The binder, an antibody Fv, covers a largely helical surface of a DUF2750 domain-containing protein from Bacteroidota. This surface joins the target's N-terminal region to its C-terminal tip, and mixes lysines and acidic residues with a few hydrophobic side chains. All structures and binding outcomes here are computed predictions, and none comes from an experiment.

Target sequence: MNLKEKENIIKLEPFKRYQYFIKKIADFEELWTIVNENGDYAISEVDDHSLISFWTAEEFILSNLDKGWENYRPLKICLEDLENELFKIIASENYLVNVFPINGKSGFVVSLEEFRRDLNEELDKIQ

Starting heavy and light chains: VH: QVQLKESGPGLVAPSQSLSITCTVSGFSLTDTSANWIRQPPGKGLEWLGMIYSKGKTNYNSALKSRLSITKDNSKSQVFLKMNSLQTDDTARYYCARGSIHFIGSGGLEYWGQGTLVTVSA VL: DIQMTQTTSSLSASLGDRVTISCRASHDIENFLNWYQQKPDGTLKLLIYYAEFLDSGVPSRFSGSGSGTDYSLTISNLEQEDVATYFCQQGESKPLTFGGGTKLEIK

Here is the predicted structure of the unmutated complex.
Amino acid sequence: MNLKEKENIIKLEPFKRYQYFIKKIADFEELWTIVNENGDYAISEVDDHSLISFWTAEEFILSNLDKGWENYRPLKICLEDLENELFKIIASENYLVNVFPINGKSGFVVSLEEFRRDLNEELDKIQ
Amino acid sequence: QVQLKESGPGLVAPSQSLSITCTVSGFSLTDTSANWIRQPPGKGLEWLGMIYSKGKTNYNSALKSRLSITKDNSKSQVFLKMNSLQTDDTARYYCARGSIHFIGSGGLEYWGQGTLVTVSA
Amino acid sequence: DIQMTQTTSSLSASLGDRVTISCRASHDIENFLNWYQQKPDGTLKLLIYYAEFLDSGVPSRFSGSGSGTDYSLTISNLEQEDVATYFCQQGESKPLTFGGGTKLEIK
């Protein structure tokens, strides 16, 4: 990944990182999450909500695998598997999506419905 | 170093087709988008369309019926084809690489020098 | 389509001046706004991307600002090499669209 891109993106506010995230994964058709050694998705608990976290590149995860996540590893997800498999899991478990948490701070938290709407709108712009 | 260079026909008769090749170096067409932009003499810039890293396209709807953008990643070439040319298609045609410093920003970081295409009987 | 308007088509200023070029979008473009310099020979160069980030090799006397629908490019300490036409361009949605340009001349 280009070093200047990384520097630019980490400076953005959460919603701006979310916009970048949607555009990037629609273009490159891949995203990243973290899993434990058994392959189970890492889920954060905040108040009464369970969150699954997503990033655009492994490098953002590796630089942010700090306290509480040391035993987790990055997992690449293609957009097809997100849409066909992971969305079903997120819906059945009633997870929220925590987009692009960095530097020990939360990402932009959206519902699955909002996430799917925004992603589909971006994908519809691609011919 | 990043470079883009357009190669086109110069002069085209009305109703004929335009074909322009953009040859790129210093980057891979699989890492970012390639875009086509034109500028009629003394006028502003008009985005024609783009081809994404994975080969999908997006065309300016005003021109979509006449445009085709393709690429050959192994030859580092992007191709513009435009059908049914008229005199108001006279312009300098540019290819440009999407910014890798902010993918999805729509920024066009590196431009070719452009090639003039004149549509005249 | 998102329309981009640069109401000032031509601007004259003196060496050393601070100039500001305005750009307005018909819709909120959420900082997906880029600025270009076109030299008299037709050569195009990206100056600013995402409203405020300076592209590599661009002098720090160039800066971008704005949000929503209203954006501006500022050139401080104007130099002779800054004689050019400046275009804004939105990157939020397709088609990508450009402002009409602002031609800067030194008087």

Numbering runs sequentially along each chain rather than following an antibody scheme. At the start, heavy-chain CDR-H3 lies across the target from N2 to F28, while CDR-H2 meets target D27 to E29 and K125 to Q127. The light chain touches target N8, L12, K16, Q19 and K23. Each variant is built on and compared with the parent, meaning the best design so far.

## Variant 1: three aromatic substitutions

Heavy-chain Y52F with light-chain Y49W/G91Y makes predicted binding much weaker. In the parent, heavy-chain Y52 rests against target D27 and I126, light-chain Y49 hydrogen-bonds to target N8, and light-chain G91 grazes target K23. The variant has no reliable docked structure. Crowding by the two larger side chains is plausible, but no single substitution can be blamed.

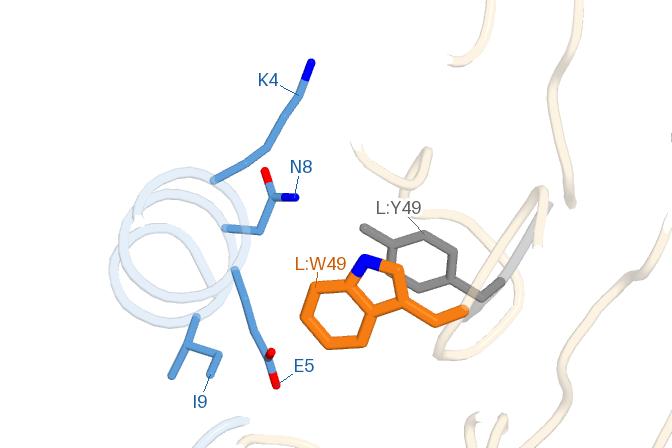
Light-chain Y49W near target K4, E5, N8 and I9, with the old side chain gray, the new one orange and target residues blue. Throughout, dashed lines are the polar contacts of just the one model drawn; the text goes by what most predictions agree on, which may be fewer bonds.

## Variant 2: same charges, different shapes

For heavy-chain K54R with light-chain E30D/E92D, the predicted outcome is a large loss of affinity. The parent's heavy-chain K54 leans on target F28, light-chain E30 hydrogen-bonds to target K16 and Q19, and the light-chain E92 backbone bonds to target K23. All charges are preserved, yet the variant finds no convincing placement. Conservative substitutions still alter reach and shape, which may matter here.

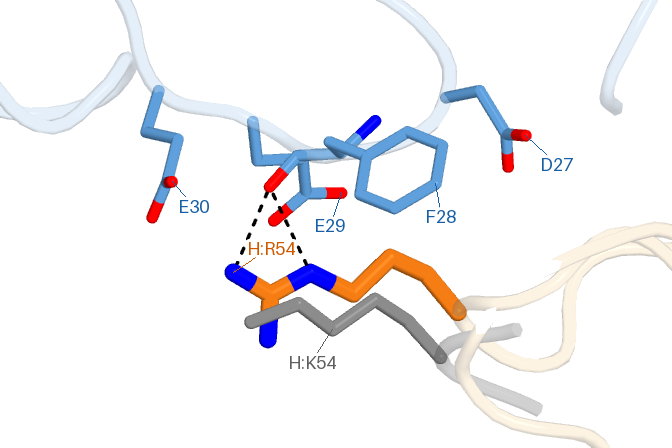
Heavy-chain K54R beside target D27, F28, E29 and E30.

## Variant 3: CDR-H2

The sequence containing heavy-chain S53N/K56M is predicted to bind far more loosely. In the parent, S53 hydrogen-bonds to target D27 and touches F28, while heavy-chain K56 forms a salt bridge with target E29. Methionine cannot make that bridge, and asparagine needs more room than serine. With no trustworthy model of the complex, the cause stays open.

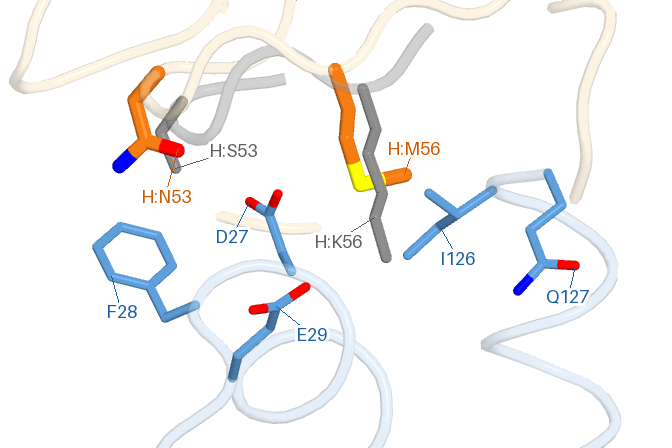
Heavy-chain S53N/K56M near target D27, F28, E29, I126 and Q127.

## Variant 4: light-chain position 94

As I read the prediction, light-chain K94R is a loss for binding. This CDR-L3 lysine has no stable target contact, and the arginine variant does not dock convincingly. The contacts offer no explanation, and the starting design remains the parent.

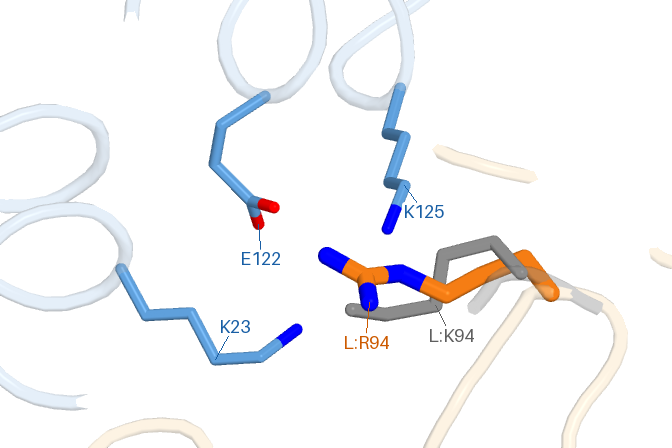
Light-chain K94R with target K23, E122 and K125.

## Variant 5: heavy-chain position 101

The heavy-chain H101A mutant looks like an improvement in predicted binding. Alanine keeps both of the histidine's contacts, touching target K4 and hydrogen-bonding through its backbone to target N8. Elsewhere, the backbone bond from light-chain E92 to target K23 disappears. The imidazole ring seems unnecessary, and a methyl group may fit more easily beside the target's lysine. H101A is carried forward.

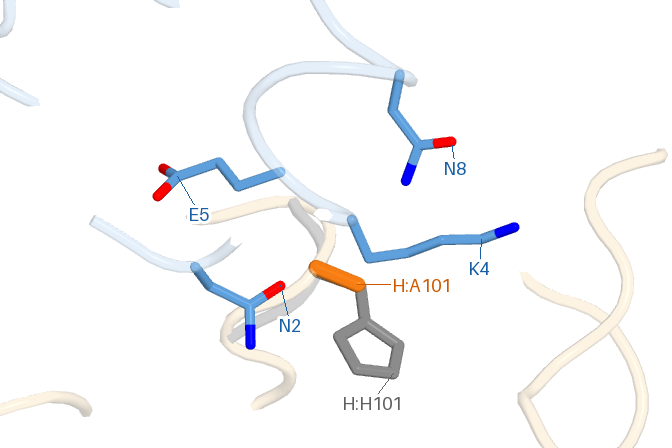
Heavy-chain H101A among target N2, K4, E5 and N8.

## Variant 6: heavy-chain position 104

Heavy-chain G104S makes modelled binding much weaker. The parent's CDR-H3 glycine only brushes target K23, and the serine variant has no dependable bound structure. Adding a side chain restricts the backbone and takes up space, which the loop may not accommodate with its present neighbours.

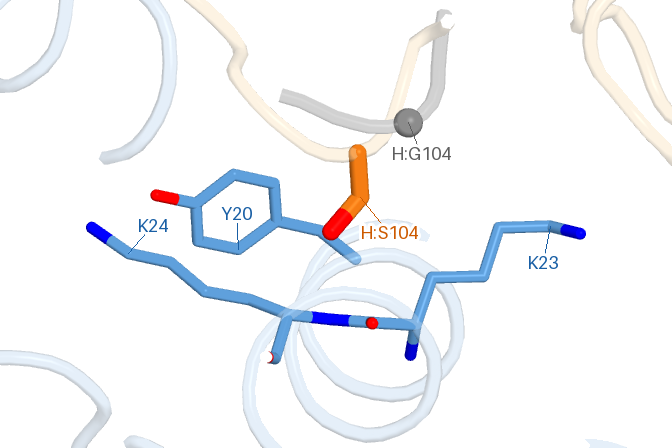
Heavy-chain G104S near target Y20, K23 and K24.

## Variant 7: CDR-H3 and CDR-L1

For heavy-chain I103P with light-chain F32W, the predicted outcome is a gain of affinity. The isoleucine lies against target K24 and F28, whereas the proline lies against E5 and K24. The larger tryptophan keeps the phenylalanine's contact with target K23 and also reaches Q19. The light-chain E92 backbone bond to target K23 returns.

Proline may steady the loop, and an indole offers a broad face for lysine's hydrocarbon stem, though their contributions cannot be separated. Both substitutions join the parent.

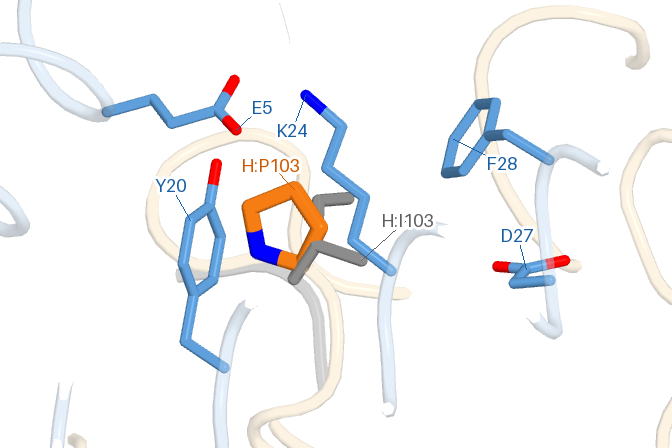
Heavy-chain I103P with target E5, Y20, K24, D27 and F28.

## Variant 8: all three heavy-chain CDRs

The sequence containing heavy-chain D31E/Y52F/A101H is expected to bind much more loosely. Locally, little changes: position 31 still skims target F28, position 52 still touches D27 and I126, and position 101 still meets K4 and N8. Elsewhere, heavy-chain F102 loses target Y20, while light-chain Y50 gains target K16. Restoring histidine reverses an earlier gain and may contribute, but it is not tested alone here.

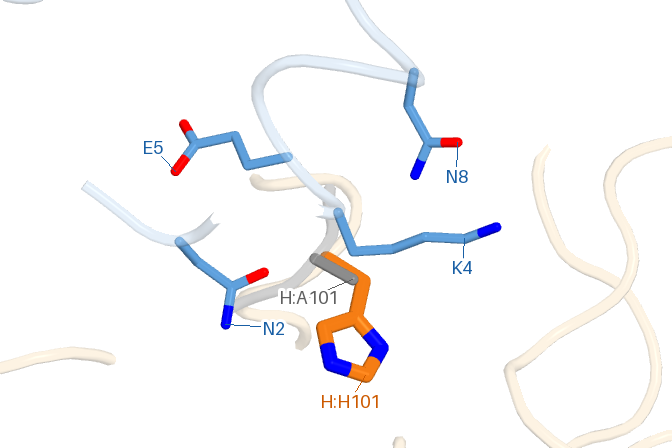
Heavy-chain A101H among target N2, K4, E5 and N8.

## Variant 9: two smaller side chains

To my eye, heavy-chain P103S with light-chain F53V is a large loss for predicted binding. Serine keeps the proline's contact with target K24 and hydrogen-bonds to target E5 through both backbone and side chain. Valine, however, hardly reaches target N8, which the phenylalanine covers. Heavy-chain S53 and K54 also lose contact with target F28 and E29, respectively. The new hydrogen bonds may not repay the lost packing and loop rigidity.

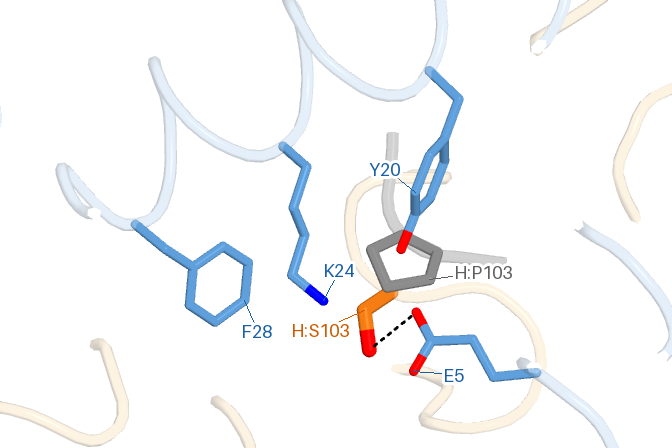
Heavy-chain P103S near target E5, Y20, K24 and F28.

## Variant 10: CDR-H3 and CDR-L3

Frankly, the mutant with heavy-chain G104S and light-chain E92D/K94R looks like a large improvement in predicted binding. Where glycine only skims target K23, heavy-chain S104 rests on K23 and D27 and hydrogen-bonds to D27. Light-chain D92 retains the backbone bond to target K23 and adds a salt bridge with K125. Light-chain R94, replacing an unengaged lysine, forms a salt bridge with target D27, bonds backbone to backbone with K125 and lies against I126.

CDR-H2 adjusts too. Heavy-chain Y52 gains a hydrogen bond to target D27 and heavy-chain N58 gains one to the target I126 backbone, although some CDR-H2 packing is lost.

G104S and K94R each fared badly alone, and E92D was part of an unfavorable combination. They may support one another around target D27 and K125, or depend on the substitutions adopted since. All three are carried forward.

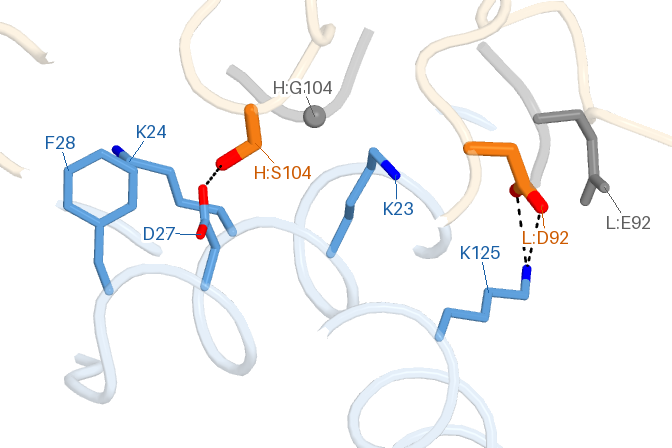
Light-chain E92D and heavy-chain G104S with target K23, K24, D27, F28 and K125.

## Variant 11: moving a positive charge

Heavy-chain K56N with light-chain F53R makes predicted binding essentially no different. Asparagine gives up the lysine's salt bridge to target E29, while heavy-chain K54 finds one with target E30. Arginine preserves the phenylalanine's packing against target N8 and K11 and adds hydrogen bonds to N8. Gains and losses may cancel, and the parent stays.

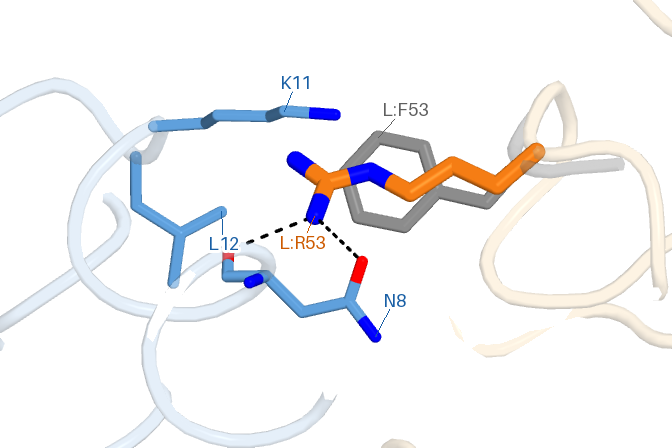
Light-chain F53R beside target N8, K11 and L12.

## Variant 12: a framework tyrosine

For light-chain Y49F, the predicted outcome is no appreciable change in affinity. The ring still touches target N8, but the hydrogen bond goes with the hydroxyl. Elsewhere, light-chain S56 gains a hydrogen bond to target K4, while heavy-chain A101 loses its contact with that lysine. The hydroxyl appears dispensable, but the substitution is not adopted.

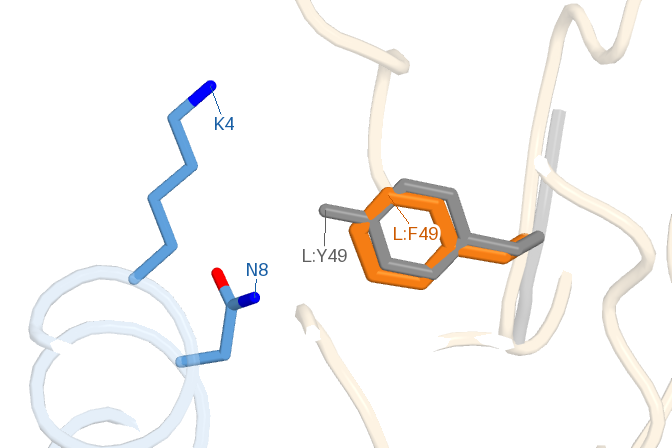
Light-chain Y49F near target K4 and N8.

## Variant 13: replacing two serines

The sequence containing heavy-chain S104F and light-chain S93E is computed to bind far more loosely. Phenylalanine spreads over target Y20, K23, K24 and D27 but cannot make the serine's hydrogen bond to D27. Glutamate loses the contact that light-chain S93 has with target K125. The binder shifts, and heavy-chain Y52 and N58 lose their hydrogen bonds to target D27 and I126. The bulky ring may be displacing this polar network, though the glutamate could share responsibility.

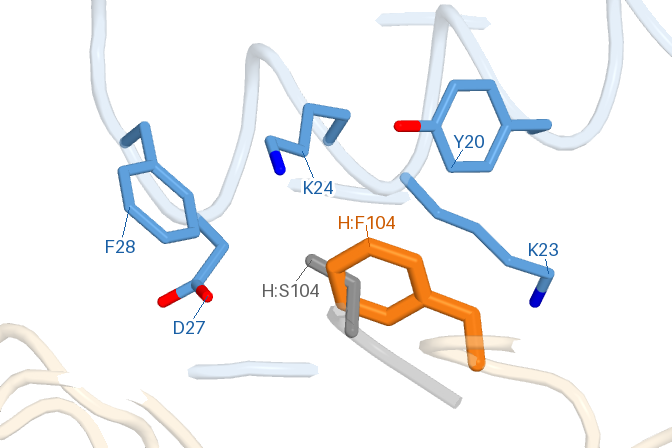
Heavy-chain S104F among target Y20, K23, K24, D27 and F28.

## Variant 14: CDR-H3, CDR-L3 and framework

The way I see it, heavy-chain S104K with light-chain Y49G/R94Y is a large predicted loss for binding. No credible complex emerges. The substitutions remove the serine and arginine that hold target D27, along with the ring against target N8. Lysine could in principle pair with D27, but it may be too long and too close to target K23 and K24.

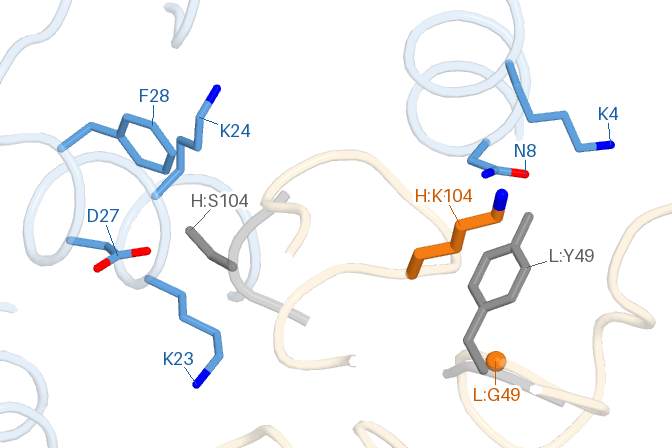
Heavy-chain S104K and light-chain Y49G, laid onto the parent's pose, with target K4, N8, K23, K24, D27 and F28.

## Variant 15: trimming side-chain chemistry

The mutant with heavy-chain S104A and light-chain Y50L/D92Q looks like a big step backward in predicted binding. Alanine touches target K23 and K24 but loses the hydrogen bond to D27. Leucine scarcely reaches target L12, which the tyrosine covers. Glutamine still touches target K125 but lacks the charge for a salt bridge. New salt bridges elsewhere, to target K4 and E30, apparently do not make up for these losses.

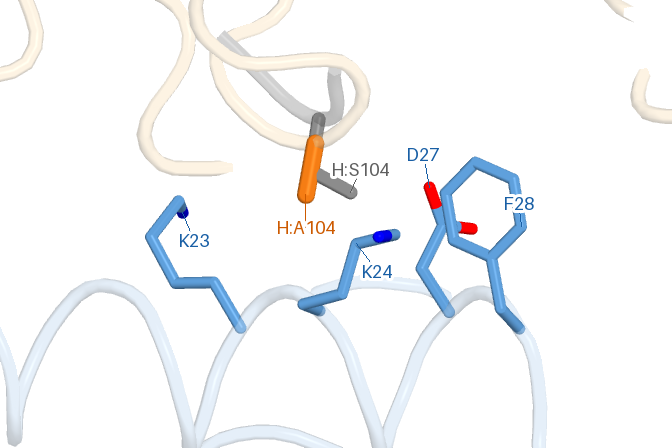
Heavy-chain S104A near target K23, K24, D27 and F28.

## Variant 16: a hydrophobic contact and a polar one

Heavy-chain F102L with light-chain E30A leaves expected binding about the same. Leucine fits against target I9 and Y20 as phenylalanine does, suggesting that this patch does not require an aromatic ring. Alanine largely gives up the glutamate's contact with target Q19, at no evident cost. The parent is retained.

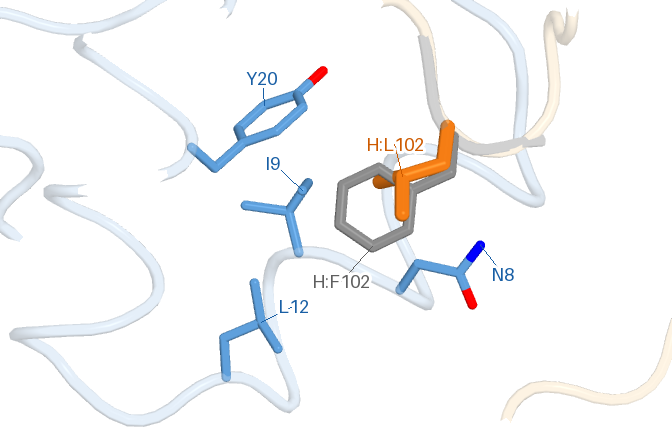
Heavy-chain F102L with target N8, I9, L12 and Y20.

## Variant 17: CDR-H2, CDR-H3 and CDR-L1

For heavy-chain K56H/S104K with light-chain W32V, the predicted outcome is a large loss of affinity. The substitutions replace the lysine paired with target E29, the serine bonded to D27 and the tryptophan covering Y20 and K23. The variant cannot be placed reliably. Since variant 11 tolerates losing the E29 bridge, the other two substitutions are the likelier causes.

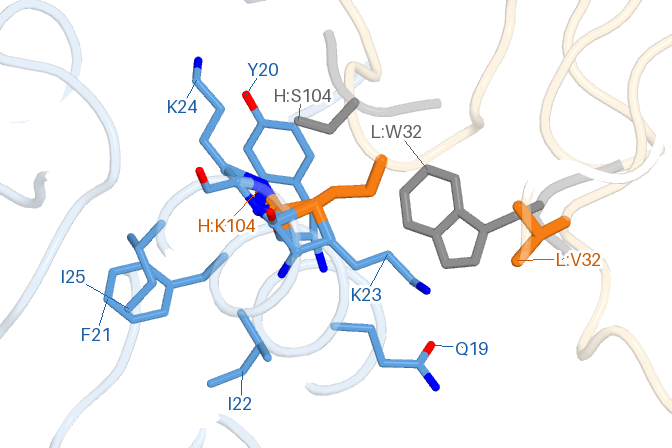
Heavy-chain S104K and light-chain W32V beside target Q19, Y20, K23 and K24.

## The resulting design

The best design is variant 10, which carries heavy-chain H101A/I103P/G104S and light-chain F32W/E92D/K94R. It is predicted to bind far better than the starting design, with a confidently modelled interface.

Final sequences: VH: QVQLKESGPGLVAPSQSLSITCTVSGFSLTDTSANWIRQPPGKGLEWLGMIYSKGKTNYNSALKSRLSITKDNSKSQVFLKMNSLQTDDTARYYCARGSIAFPSSGGLEYWGQGTLVTVSA VL: DIQMTQTTSSLSASLGDRVTISCRASHDIENWLNWYQQKPDGTLKLLIYYAEFLDSGVPSRFSGSGSGTDYSLTISNLEQEDVATYFCQQGDSRPLTFGGGTKLEIK

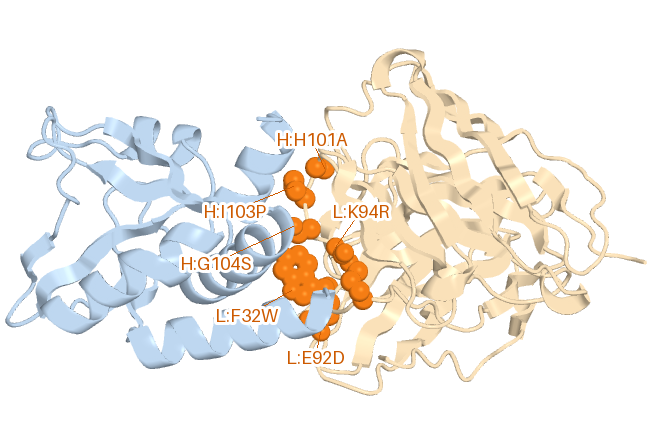
The final complex, with the target pale blue, the binder pale orange and side chains that differ from the start shown as orange spheres.

The predictions favor a polar network around target D27 and K125. A small hydrogen-bonding serine at heavy-chain 104, tyrosine at heavy-chain 52 and arginine at light-chain 94 engage D27, while aspartate at light-chain 92 pairs with K125. These residues are best treated as a set, since the serine and arginine were each unfavorable alone in earlier parents.

Around that network, the predictions favor compact alanine and proline at heavy-chain 101 and 103, a hydrophobic side chain at heavy-chain 102 against target I9 and Y20, and tryptophan at light-chain 32 over target Y20 and K23. Light-chain 49, 50 and 53 appear to need enough bulk to cover target N8 and L12. The light-chain Y49 hydroxyl, light-chain E30 and the salt bridge to target E29 seem negotiable.

The predictions argue against histidine at heavy-chain 101. Although tested only in combinations, large side chains at heavy-chain 104, smaller ones on the light-chain packing surface, and substitutions that remove the bonds to target D27 or K125 also look worth avoiding.